# A Four-Helix Minibinder on a DUF2911 Domain: Reading the Interface Edit by Edit

The target is a DUF2911 domain-containing protein from an unclassified Reichenbachiella, and the binder is a minibinder of 83 residues.

Target sequence: MNMKLSSRWVLVVILTPLALSGCYRPEYPSKFISSDLREFESYQKKCASRPSPPARSLTTIDRTDIFVTYSQPAVKERKIWGGLVPYHKVWRTGANEATVLSATGDILVNGDTLLAGNYALYTIPAEDKWTVILNTKYEVWGAYDYDQSLDVLRFDVVPTIVPDISERLTFEVDETGIVYFAWDRLRFDFKVQPL

Starting design: MVKAEDLLTPEEIEQFIEYYKKIEKALGIKKLSDDEIIYVLDKFLSPDSKGGLTFKEWLIKEYGMTPKQAYMVMLGVQDFLMQ

In silico complex, binder last:
């Protein structure tokens, strides 16, 4: 009899022996998304040697903190788009922990309202246009437990291809509220601003 | 064409083989030899090596996996390589 496995259960069973450091385990690492930067930095230090280390970019606009927390896979001479990251499939826009967009106050994201909180940031990669998805179930590892019914915003971004390779997947939230994404030769951005 | 030995150490390839065997057990799919497991990894790493098929489509055709099994294998291979 084949045991019917959820995506999360299969991930936990398969990955537990490979991730014996303190950087992966069945329980979600709460310090990854902590608004206390010392707790995040403690987690970041603990996980500094894993192949895709955690990172964060933070800006403060009008007393609202807006930040993206993620893990940074490397290109490592691999085919990324249409290879390691397939087109037309929901992707956690990073590695390990799902990417999280956080705001300490209500914000606009490309003109749409997002209430203060934490949101998993998924994307659906495609050749001409990507969909960015913000979802209230943010304490997840990868896209395995993605639940579309918990999406609060979806919007499109138009990727650009540049000659320079960004070896590490990188988000940057600048002081004007532009969120930049770079990995491999692919770039996109979107705008955030406080209400 | 990119092969597993071009991108991973022998130790990482051994870790992948053990990891893939756990996927096989968890999903109840056909057990492959170590060499066949490396061949699966090679096929993932070289997107143009499957005669126009995606990795999922190739898994279904080559090994008779269901679409759900092939998707879970694909996610598992992706996660190993990104961890």

The starting design leans on the target mainly through its fourth and last helix. There the binder's Met74 sits against the target's Pro86, Leu75 against Tyr144, and Leu81 and Met82 against Leu84. The binder's Asp79 forms a salt bridge with the target's Arg92, and Gln78 hydrogen-bonds to the backbone of Leu84. At the C-terminal end, Gln83 pairs backbone to backbone with the target's Ser52. The other helices contribute less: Tyr19 in helix 1 rests on Ile14 and Leu15 of a target helix, Phe44 in helix 2 meets Leu84, and Lys56 in helix 3 lies near Lys89, a residue of the same charge. Leu7 and Pro47, both in loops, touch Arg78 and Lys79.

All of this is computed, the structures as well as the verdicts on each edit, which are judged at the modelled interface; nothing here has been measured. Each design below is compared with the parent, meaning the best design up to that point.

## 1. Methionine at 7, alanine at 45, alanine at 76

This design puts methionine in place of Leu7 in a loop, alanine in place of Leu45 in helix 2, and alanine in place of Gly76 in helix 4. Predicted affinity falls, and the parent stays as it was. In the parent, Leu7 lies on the target's Arg78, Gly76 only grazes Tyr144, and Leu45 has no steady partner. The new complex is not predicted with confidence, so its contacts can't be read. Nothing in the old contacts singles out one of the three edits.

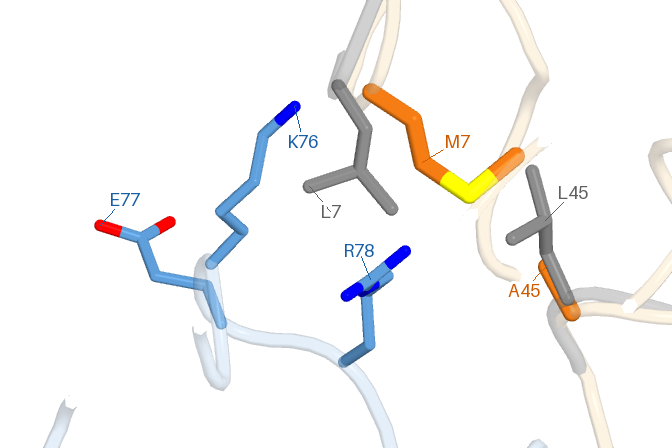
Close-up of methionine in place of Leu7 and alanine in place of Leu45, laid onto the earlier design's pose, with the old side chains gray, the new ones orange and the target's Lys76, Glu77 and Arg78 blue. Only one of the repeated predictions is pictured each time, with dashes for its possible hydrogen bonds; the description keeps to bonds found in a majority of the models.

## 2. Phenylalanine at 27, alanine at 75

Here phenylalanine replaces Leu27 in helix 1 and alanine replaces Leu75 in helix 4. The pair is predicted to diminish binding by a large margin, and the parent is kept. Leu27 has no steady contact with the target, whereas Leu75 packs against Tyr144 and also bonds to it through its backbone. Alanine is much smaller than leucine, so lost greasy surface against Tyr144 is a likely contributor. The modelled pose is too uncertain to confirm that, and the edit at 27 may matter too.

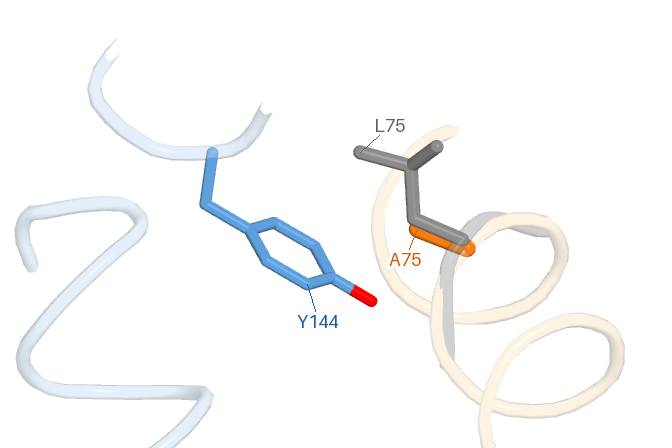
Close-up of alanine in place of Leu75, laid onto the earlier design's pose, beside the target's Tyr144.

## 3. Alanine at 56, tryptophan at 79, arginine at 83

Three edits arrive together: alanine in place of Lys56 in helix 3, tryptophan in place of Asp79 in helix 4, and arginine in place of Gln83 at the C-terminal end. Computed binding goes down sharply, and the parent holds. In the parent, Asp79 pairs with the target's Arg92 and also hydrogen-bonds to Tyr144. Tryptophan carries no negative charge, so it can't keep that salt bridge, which probably accounts for part of the drop. Removing Lys56 takes a like charge away from Lys89, but any benefit is not enough to show. No trustworthy pose is available for the new design.

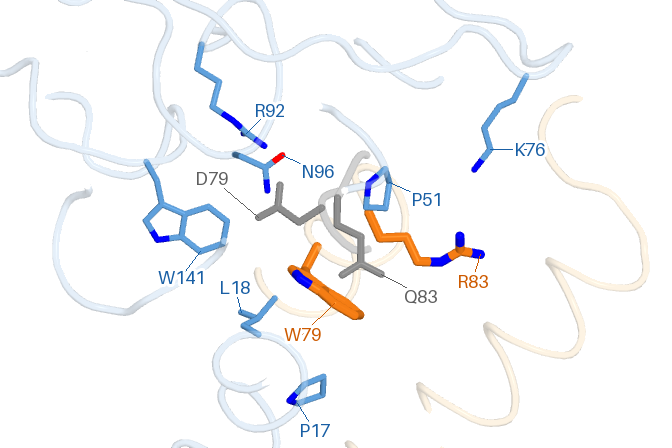
Close-up of arginine in place of Gln83 and tryptophan in place of Asp79, with the target's Pro17, Leu18, Pro51, Lys76, Arg92, Asn96 and Trp141.

## 4. Leucine at 56, phenylalanine at 83

The next design has leucine in place of Lys56 and phenylalanine in place of Gln83. The predicted effect is strongly negative, so neither edit is carried forward. Once more the charge near the target's Lys89 is removed, and once more the design loses. Gln83 meets Ser52 through its backbone, a bond that a new side chain need not break. With no dependable pose to inspect, the contacts leave this result unexplained.

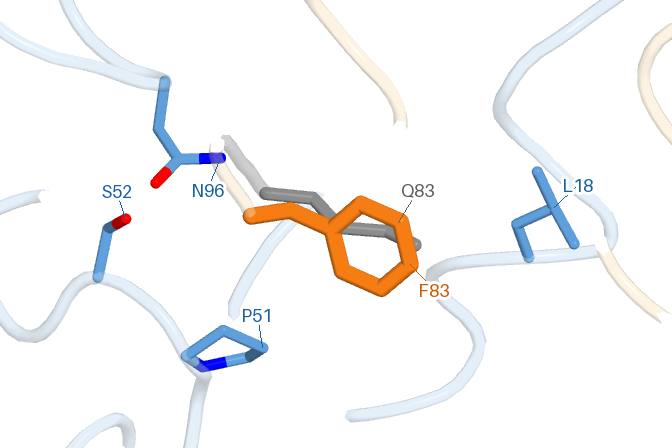
Close-up of phenylalanine in place of Gln83, laid onto the earlier design's pose, with the target's Leu18, Pro51, Ser52 and Asn96.

## 5. Glutamate at 71, phenylalanine at 74

Both edits fall in helix 4: glutamate in place of Tyr71 and phenylalanine in place of Met74. Predicted affinity rises, and this design becomes the new parent. Tyr71 had no steady contact, while Glu71 forms a salt bridge with the target's Lys89. Met74 packed on Pro86 alone; Phe74 covers both Pro86 and Lys89. Nearby, the binder's Met72 now packs on Tyr144 and bonds to it through its backbone. Opposite charges at Lys89 and a broader aromatic surface plausibly both help, though the two edits were not tested apart.

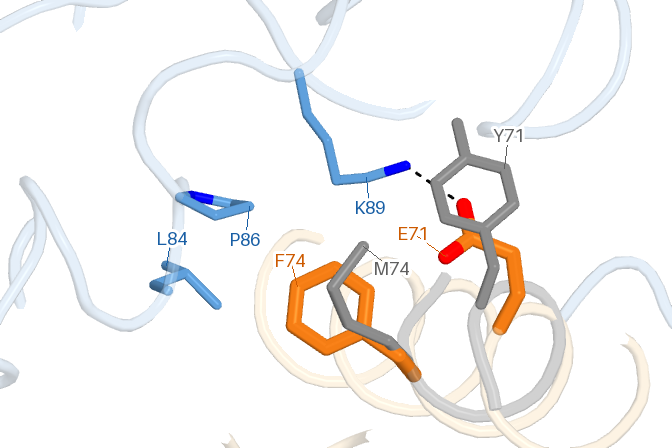
Close-up of phenylalanine in place of Met74 and glutamate in place of Tyr71, with the target's Leu84, Pro86 and Lys89.

## 6. Glutamate at 56, tyrosine at 75, leucine at 82

Now glutamate replaces Lys56 in helix 3, while tyrosine replaces Leu75 and leucine replaces Met82 in helix 4. Computed binding goes up, and all three edits pass into the parent. Where Lys56 sat near a like charge, Glu56 forms a salt bridge with the target's Lys89. Tyr75 keeps its hold on Tyr144 and adds Lys89, giving up Ala143. Leu82 keeps its backbone bond to Ser52 and its contact with Leu84, trading Trp91 and Trp183 for Pro73. The charge reversal at 56 is the most natural explanation, but the edits came as a set.

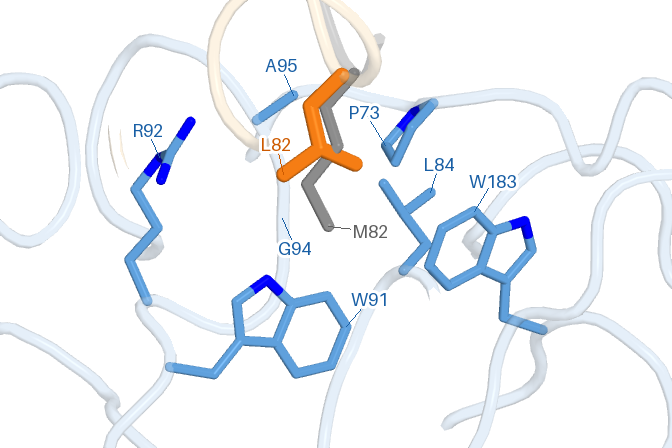
Close-up of leucine in place of Met82, with the target's Pro73, Leu84, Trp91, Arg92, Gly94, Ala95 and Trp183.

## 7. Tyrosine at 79, histidine at 83

This design carries tyrosine in place of Asp79 and histidine in place of Gln83. It is predicted to bind far less well, and the parent remains. Asp79's salt bridge with the target's Arg92 is gone; Tyr79 packs on Leu15 and Leu18 instead. His83 loses the backbone bonds to Ser52 but rests on Ala95 and Asn96, with a side-chain bond to the backbone of Asn96. The binder also shifts on the target. The new contacts apparently don't make up for the lost ones, and the missing negative charge opposite Arg92 is a likely factor.

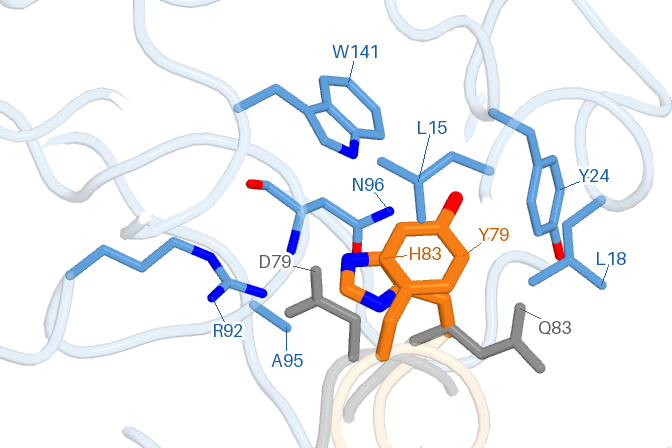
Close-up of histidine in place of Gln83 and tyrosine in place of Asp79, with the target's Leu15, Leu18, Tyr24, Arg92, Ala95, Asn96 and Trp141.

## 8. Glutamine at 56, histidine at 82

Glutamine takes the place of Glu56, and histidine the place of Leu82. The predicted effect is negative and large, leaving the parent unchanged. Glu56 holds the target's Lys89 by charge, and Leu82 packs on Pro73 and Leu84. Glutamine is close to glutamate in size but neutral, and histidine is more polar than leucine, so both edits probably weaken what was there. The predicted complex is too unsure to show how much each contributes.

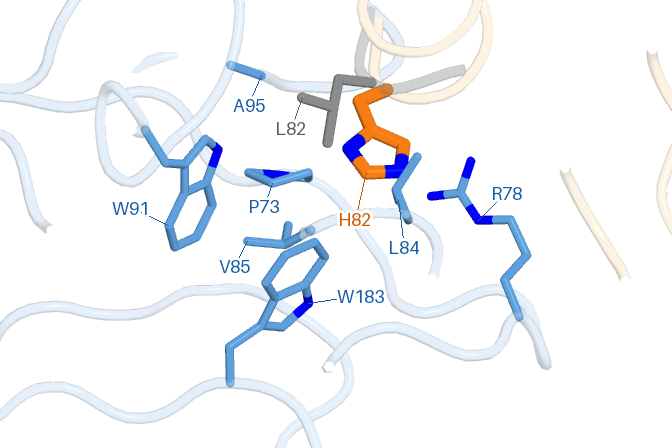
Close-up of histidine in place of Leu82, laid onto the earlier design's pose, with the target's Pro73, Arg78, Leu84, Val85, Trp91, Ala95 and Trp183.

## 9. Lysine at 27, tyrosine at 81

The edits are lysine in place of Leu27 in helix 1 and tyrosine in place of Leu81 in helix 4. Predicted affinity falls steeply, and the parent stands. Position 27 touches nothing steadily before or after. Tyr81 retains both of Leu81's contacts, a backbone bond to the target's Arg78 and packing on Leu84. The binder does shift its pose, perhaps because tyrosine is bulkier than leucine, but the listed contacts alone don't explain so large a loss.

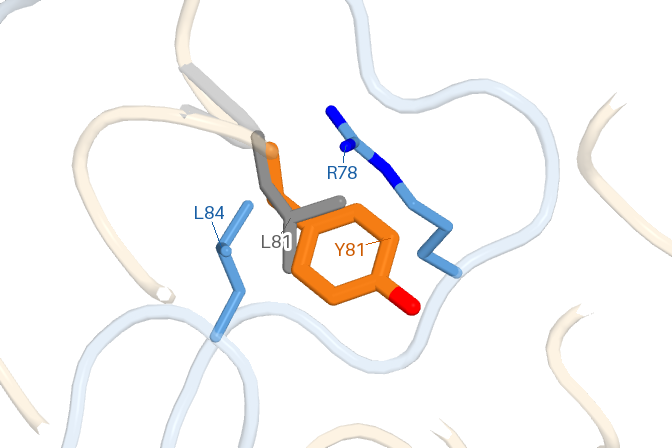
Close-up of tyrosine in place of Leu81, the old binder laid onto the new pose, with the target's Arg78 and Leu84.

## 10. Phenylalanine at 19, methionine at 74, glycine at 81

Phenylalanine replaces Tyr19 in helix 1, methionine replaces Phe74, and glycine replaces Leu81. Together they are predicted to diminish binding, and none is kept. Phe19 moves from the target's Leu15 to Ser21. Met74 still reaches Pro86 and Lys89. Gly81 keeps the backbone bond to Arg78 but no longer packs on Leu84, as expected of a residue with no side chain. Tyr75 gains a bond to the backbone of Val90 and a contact with Ala143, which don't rescue the design.

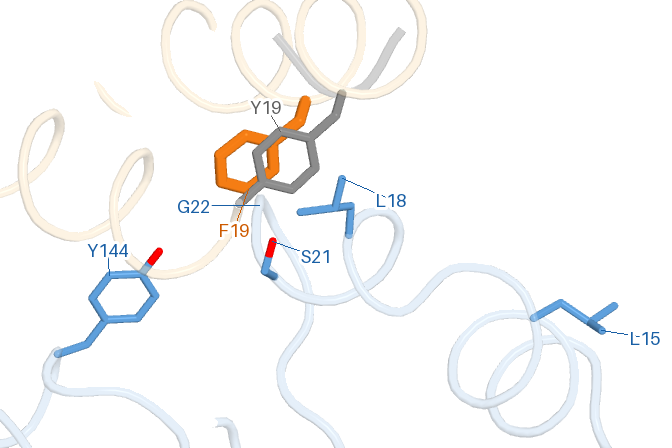
Close-up of phenylalanine in place of Tyr19, with the target's Leu15, Leu18, Ser21, Gly22 and Tyr144.

## 11. Methionine at 19, lysine at 74

Methionine stands in for Tyr19, and lysine for Phe74. Computed binding drops a long way, and the parent is retained. Met19 leaves Leu15 and only brushes the target's Ile14. Lys74 gives up the packing on Pro86 and ends near Lys89, positive beside positive, and Tyr75 loses its own contact with Lys89. A new salt bridge between the binder's Glu12 and Lys76 doesn't offset this. The like charges offer a reasonable explanation, though the edit at 19 may share the blame.

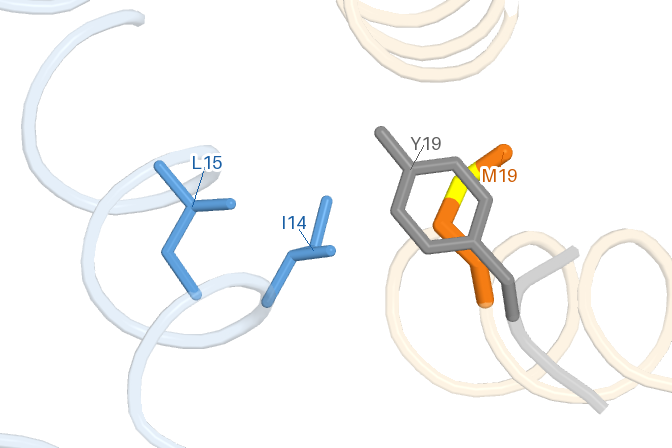
Close-up of methionine in place of Tyr19, with the target's Ile14 and Leu15.

## 12. Leucine at 71, tyrosine at 81

In helix 4, leucine replaces Glu71 and tyrosine again replaces Leu81. The design is predicted to do much worse, so the parent carries on. Glu71 by now only skims the target's Lys89, and Leu71 does the same. Tyr81 once more keeps the bond to Arg78 and the packing on Leu84, and once more the pose shifts. Tyr75 trades Lys89 for Ala143. The contacts give no clear cause, but this is the second large drop to include tyrosine at 81.

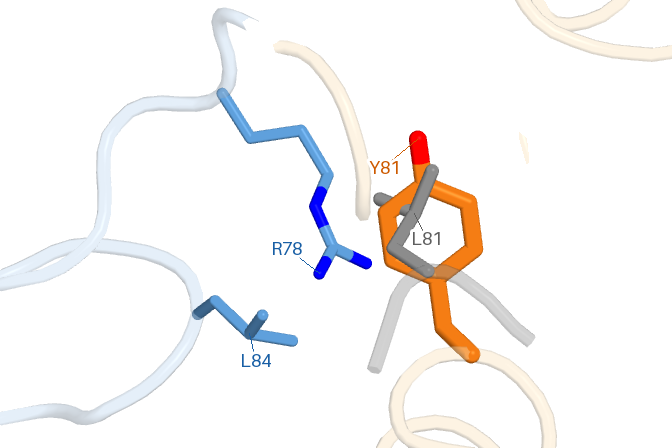
Close-up of tyrosine in place of Leu81, with the target's Arg78 and Leu84.

## 13. Leucine at 22, tryptophan at 71

Leucine goes in for Lys22 in helix 1 and tryptophan for Glu71 in helix 4. Predicted binding is essentially unchanged, and the parent keeps its place. Lys22 barely met the target's Ile14, and Leu22 has no steady contact. Trp71 packs on Tyr144, while Tyr75 gains a bond to the backbone of Val90. These additions look favorable on paper but bring no net predicted gain, and the contacts don't say why.

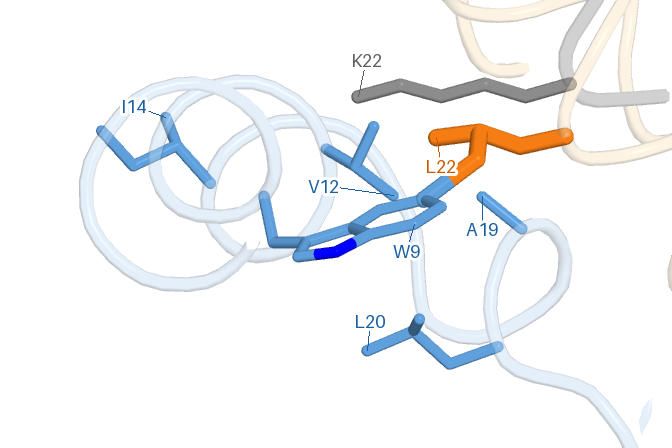
Close-up of leucine in place of Lys22, with the target's Trp9, Val12, Ile14, Ala19 and Leu20.

## 14. Glutamine at 7, phenylalanine at 45

Glutamine replaces Leu7 in the loop, and phenylalanine replaces Leu45 in helix 2. The predicted effect is positive, and the design becomes the parent. Leu7 had been packing on the target's Glu77; Gln7 packs on Arg78 and hydrogen-bonds through its side chain to the backbone of Lys79. Leu45 had no steady partner, whereas Phe45 packs on Gly83 and Leu84. Glu12 also gains a salt bridge with Lys76, and Pro47 a contact with Gly82. A polar group and a larger aromatic one each seem to find use here, though their shares can't be separated.

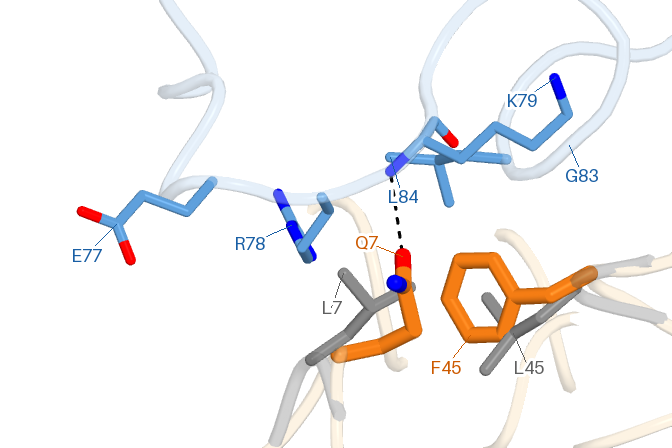
Close-up of glutamine in place of Leu7 and phenylalanine in place of Leu45, the old binder laid onto the new pose, with the target's Glu77, Arg78, Lys79, Gly83 and Leu84.

## 15. Lysine at 11, leucine at 23, glutamate at 42

The edits are lysine in place of Glu11 and leucine in place of Ile23, both in helix 1, and glutamate in place of Asp42 in helix 2. They are predicted to boost binding, and all three join the parent. Positions 11 and 42 have no steady target contact before or after. Leu23 just grazes the target's Leu11 and Ile14, and Met72 regains a contact with Val10. These small changes don't really account for the gain.

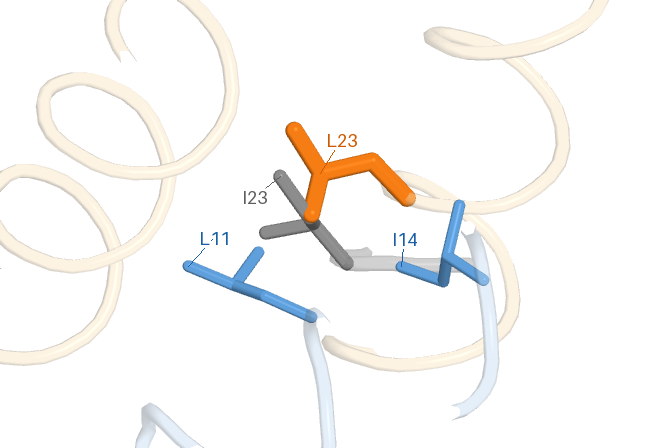
Close-up of leucine in place of Ile23, with the target's Leu11 and Ile14.

## 16. Glutamate at 8, phenylalanine at 19

Finally, glutamate replaces Leu8 in the loop and phenylalanine replaces Tyr19. Computed binding goes down, and the parent is left as it was. Glu8 forms a salt bridge with the target's Arg78, where Leu8 barely reached it. Phe19 keeps Leu15 but loses Ile14, and Met72 loses Val10. The thinner greasy contact with the target's N-terminal helix may outweigh the added charge pair.

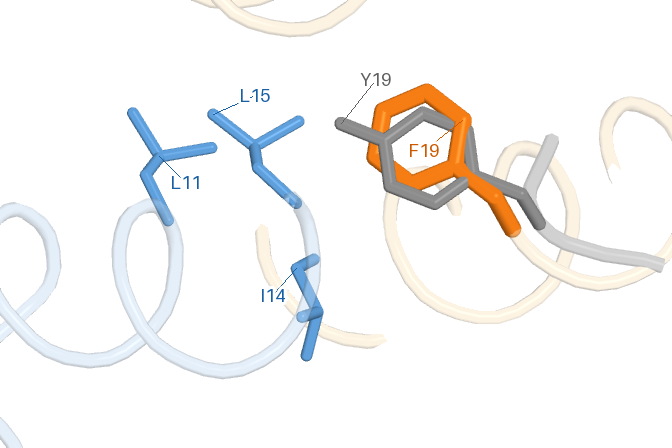
Close-up of phenylalanine in place of Tyr19, with the target's Leu11, Ile14 and Leu15.

## The final design

The best design is the one from the fifteenth trial, and its predicted binding is far better than the starting design's. It carries ten edits: Gln7, Lys11, Leu23, Glu42, Phe45, Glu56, Glu71, Phe74, Tyr75 and Leu82.

Final design: MVKAEDQLTPKEIEQFIEYYKKLEKALGIKKLSDDEIIYVLEKFFSPDSKGGLTFEEWLIKEYGMTPKQAEMVFYGVQDFLLQ

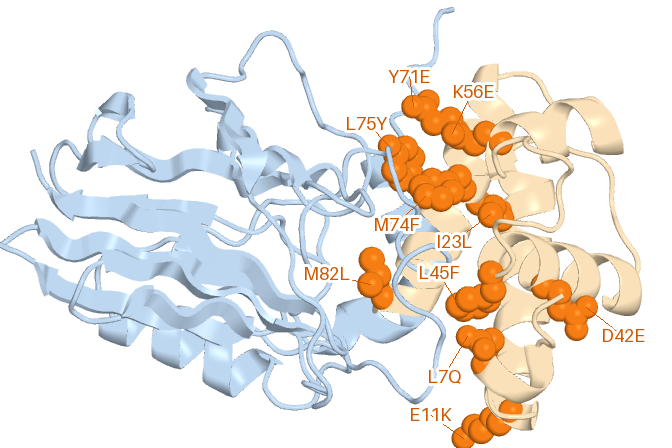
The whole final complex, target pale blue and binder pale orange, with the side chains that differ from the start shown as orange spheres.

## What this target wants from a binder

The predictions favor a binder whose fourth helix carries most of the interface, with charges chosen to oppose the target's. Lys89 is the clearest case. At position 56, glutamate appears in a winning design, while lysine's neutral replacements, alanine and leucine, and glutamate's neutral replacement, glutamine, all sit in designs that lose heavily. Position 79 likewise seems to need aspartate for Arg92, since tryptophan and tyrosine both come with large losses. None of these edits was tested alone, and both edits at 79 came with changes at 83.

Around those charges, the target offers surfaces for greasy and aromatic side chains. Phenylalanine at 74 suits Pro86 and the length of Lys89, and lysine there is best avoided. Tyrosine at 75 spans Lys89, Ala143 and Tyr144, where alanine looks too small. Leucine serves at 82, against Pro73 and Leu84, and histidine is a poor prospect. At 81 leucine is the safest choice: both designs with tyrosine fall far, and the one with glycine falls too. In helix 2, phenylalanine at 45 adds to the cover over Leu84.

At the edges, Tyr19 is worth keeping against Ile14 and Leu15, as every design that replaces it with phenylalanine or methionine loses. Glutamine at 7 fits the polar loop around Arg78 and Lys79. Gln83 is best left alone, since arginine, phenylalanine and histidine there all accompany large losses. Position 71 is more forgiving: glutamate came in with a gain, and tryptophan made no net difference. A new contact is no guarantee either, as several losing designs gained salt bridges or hydrogen bonds and were still predicted to bind less well.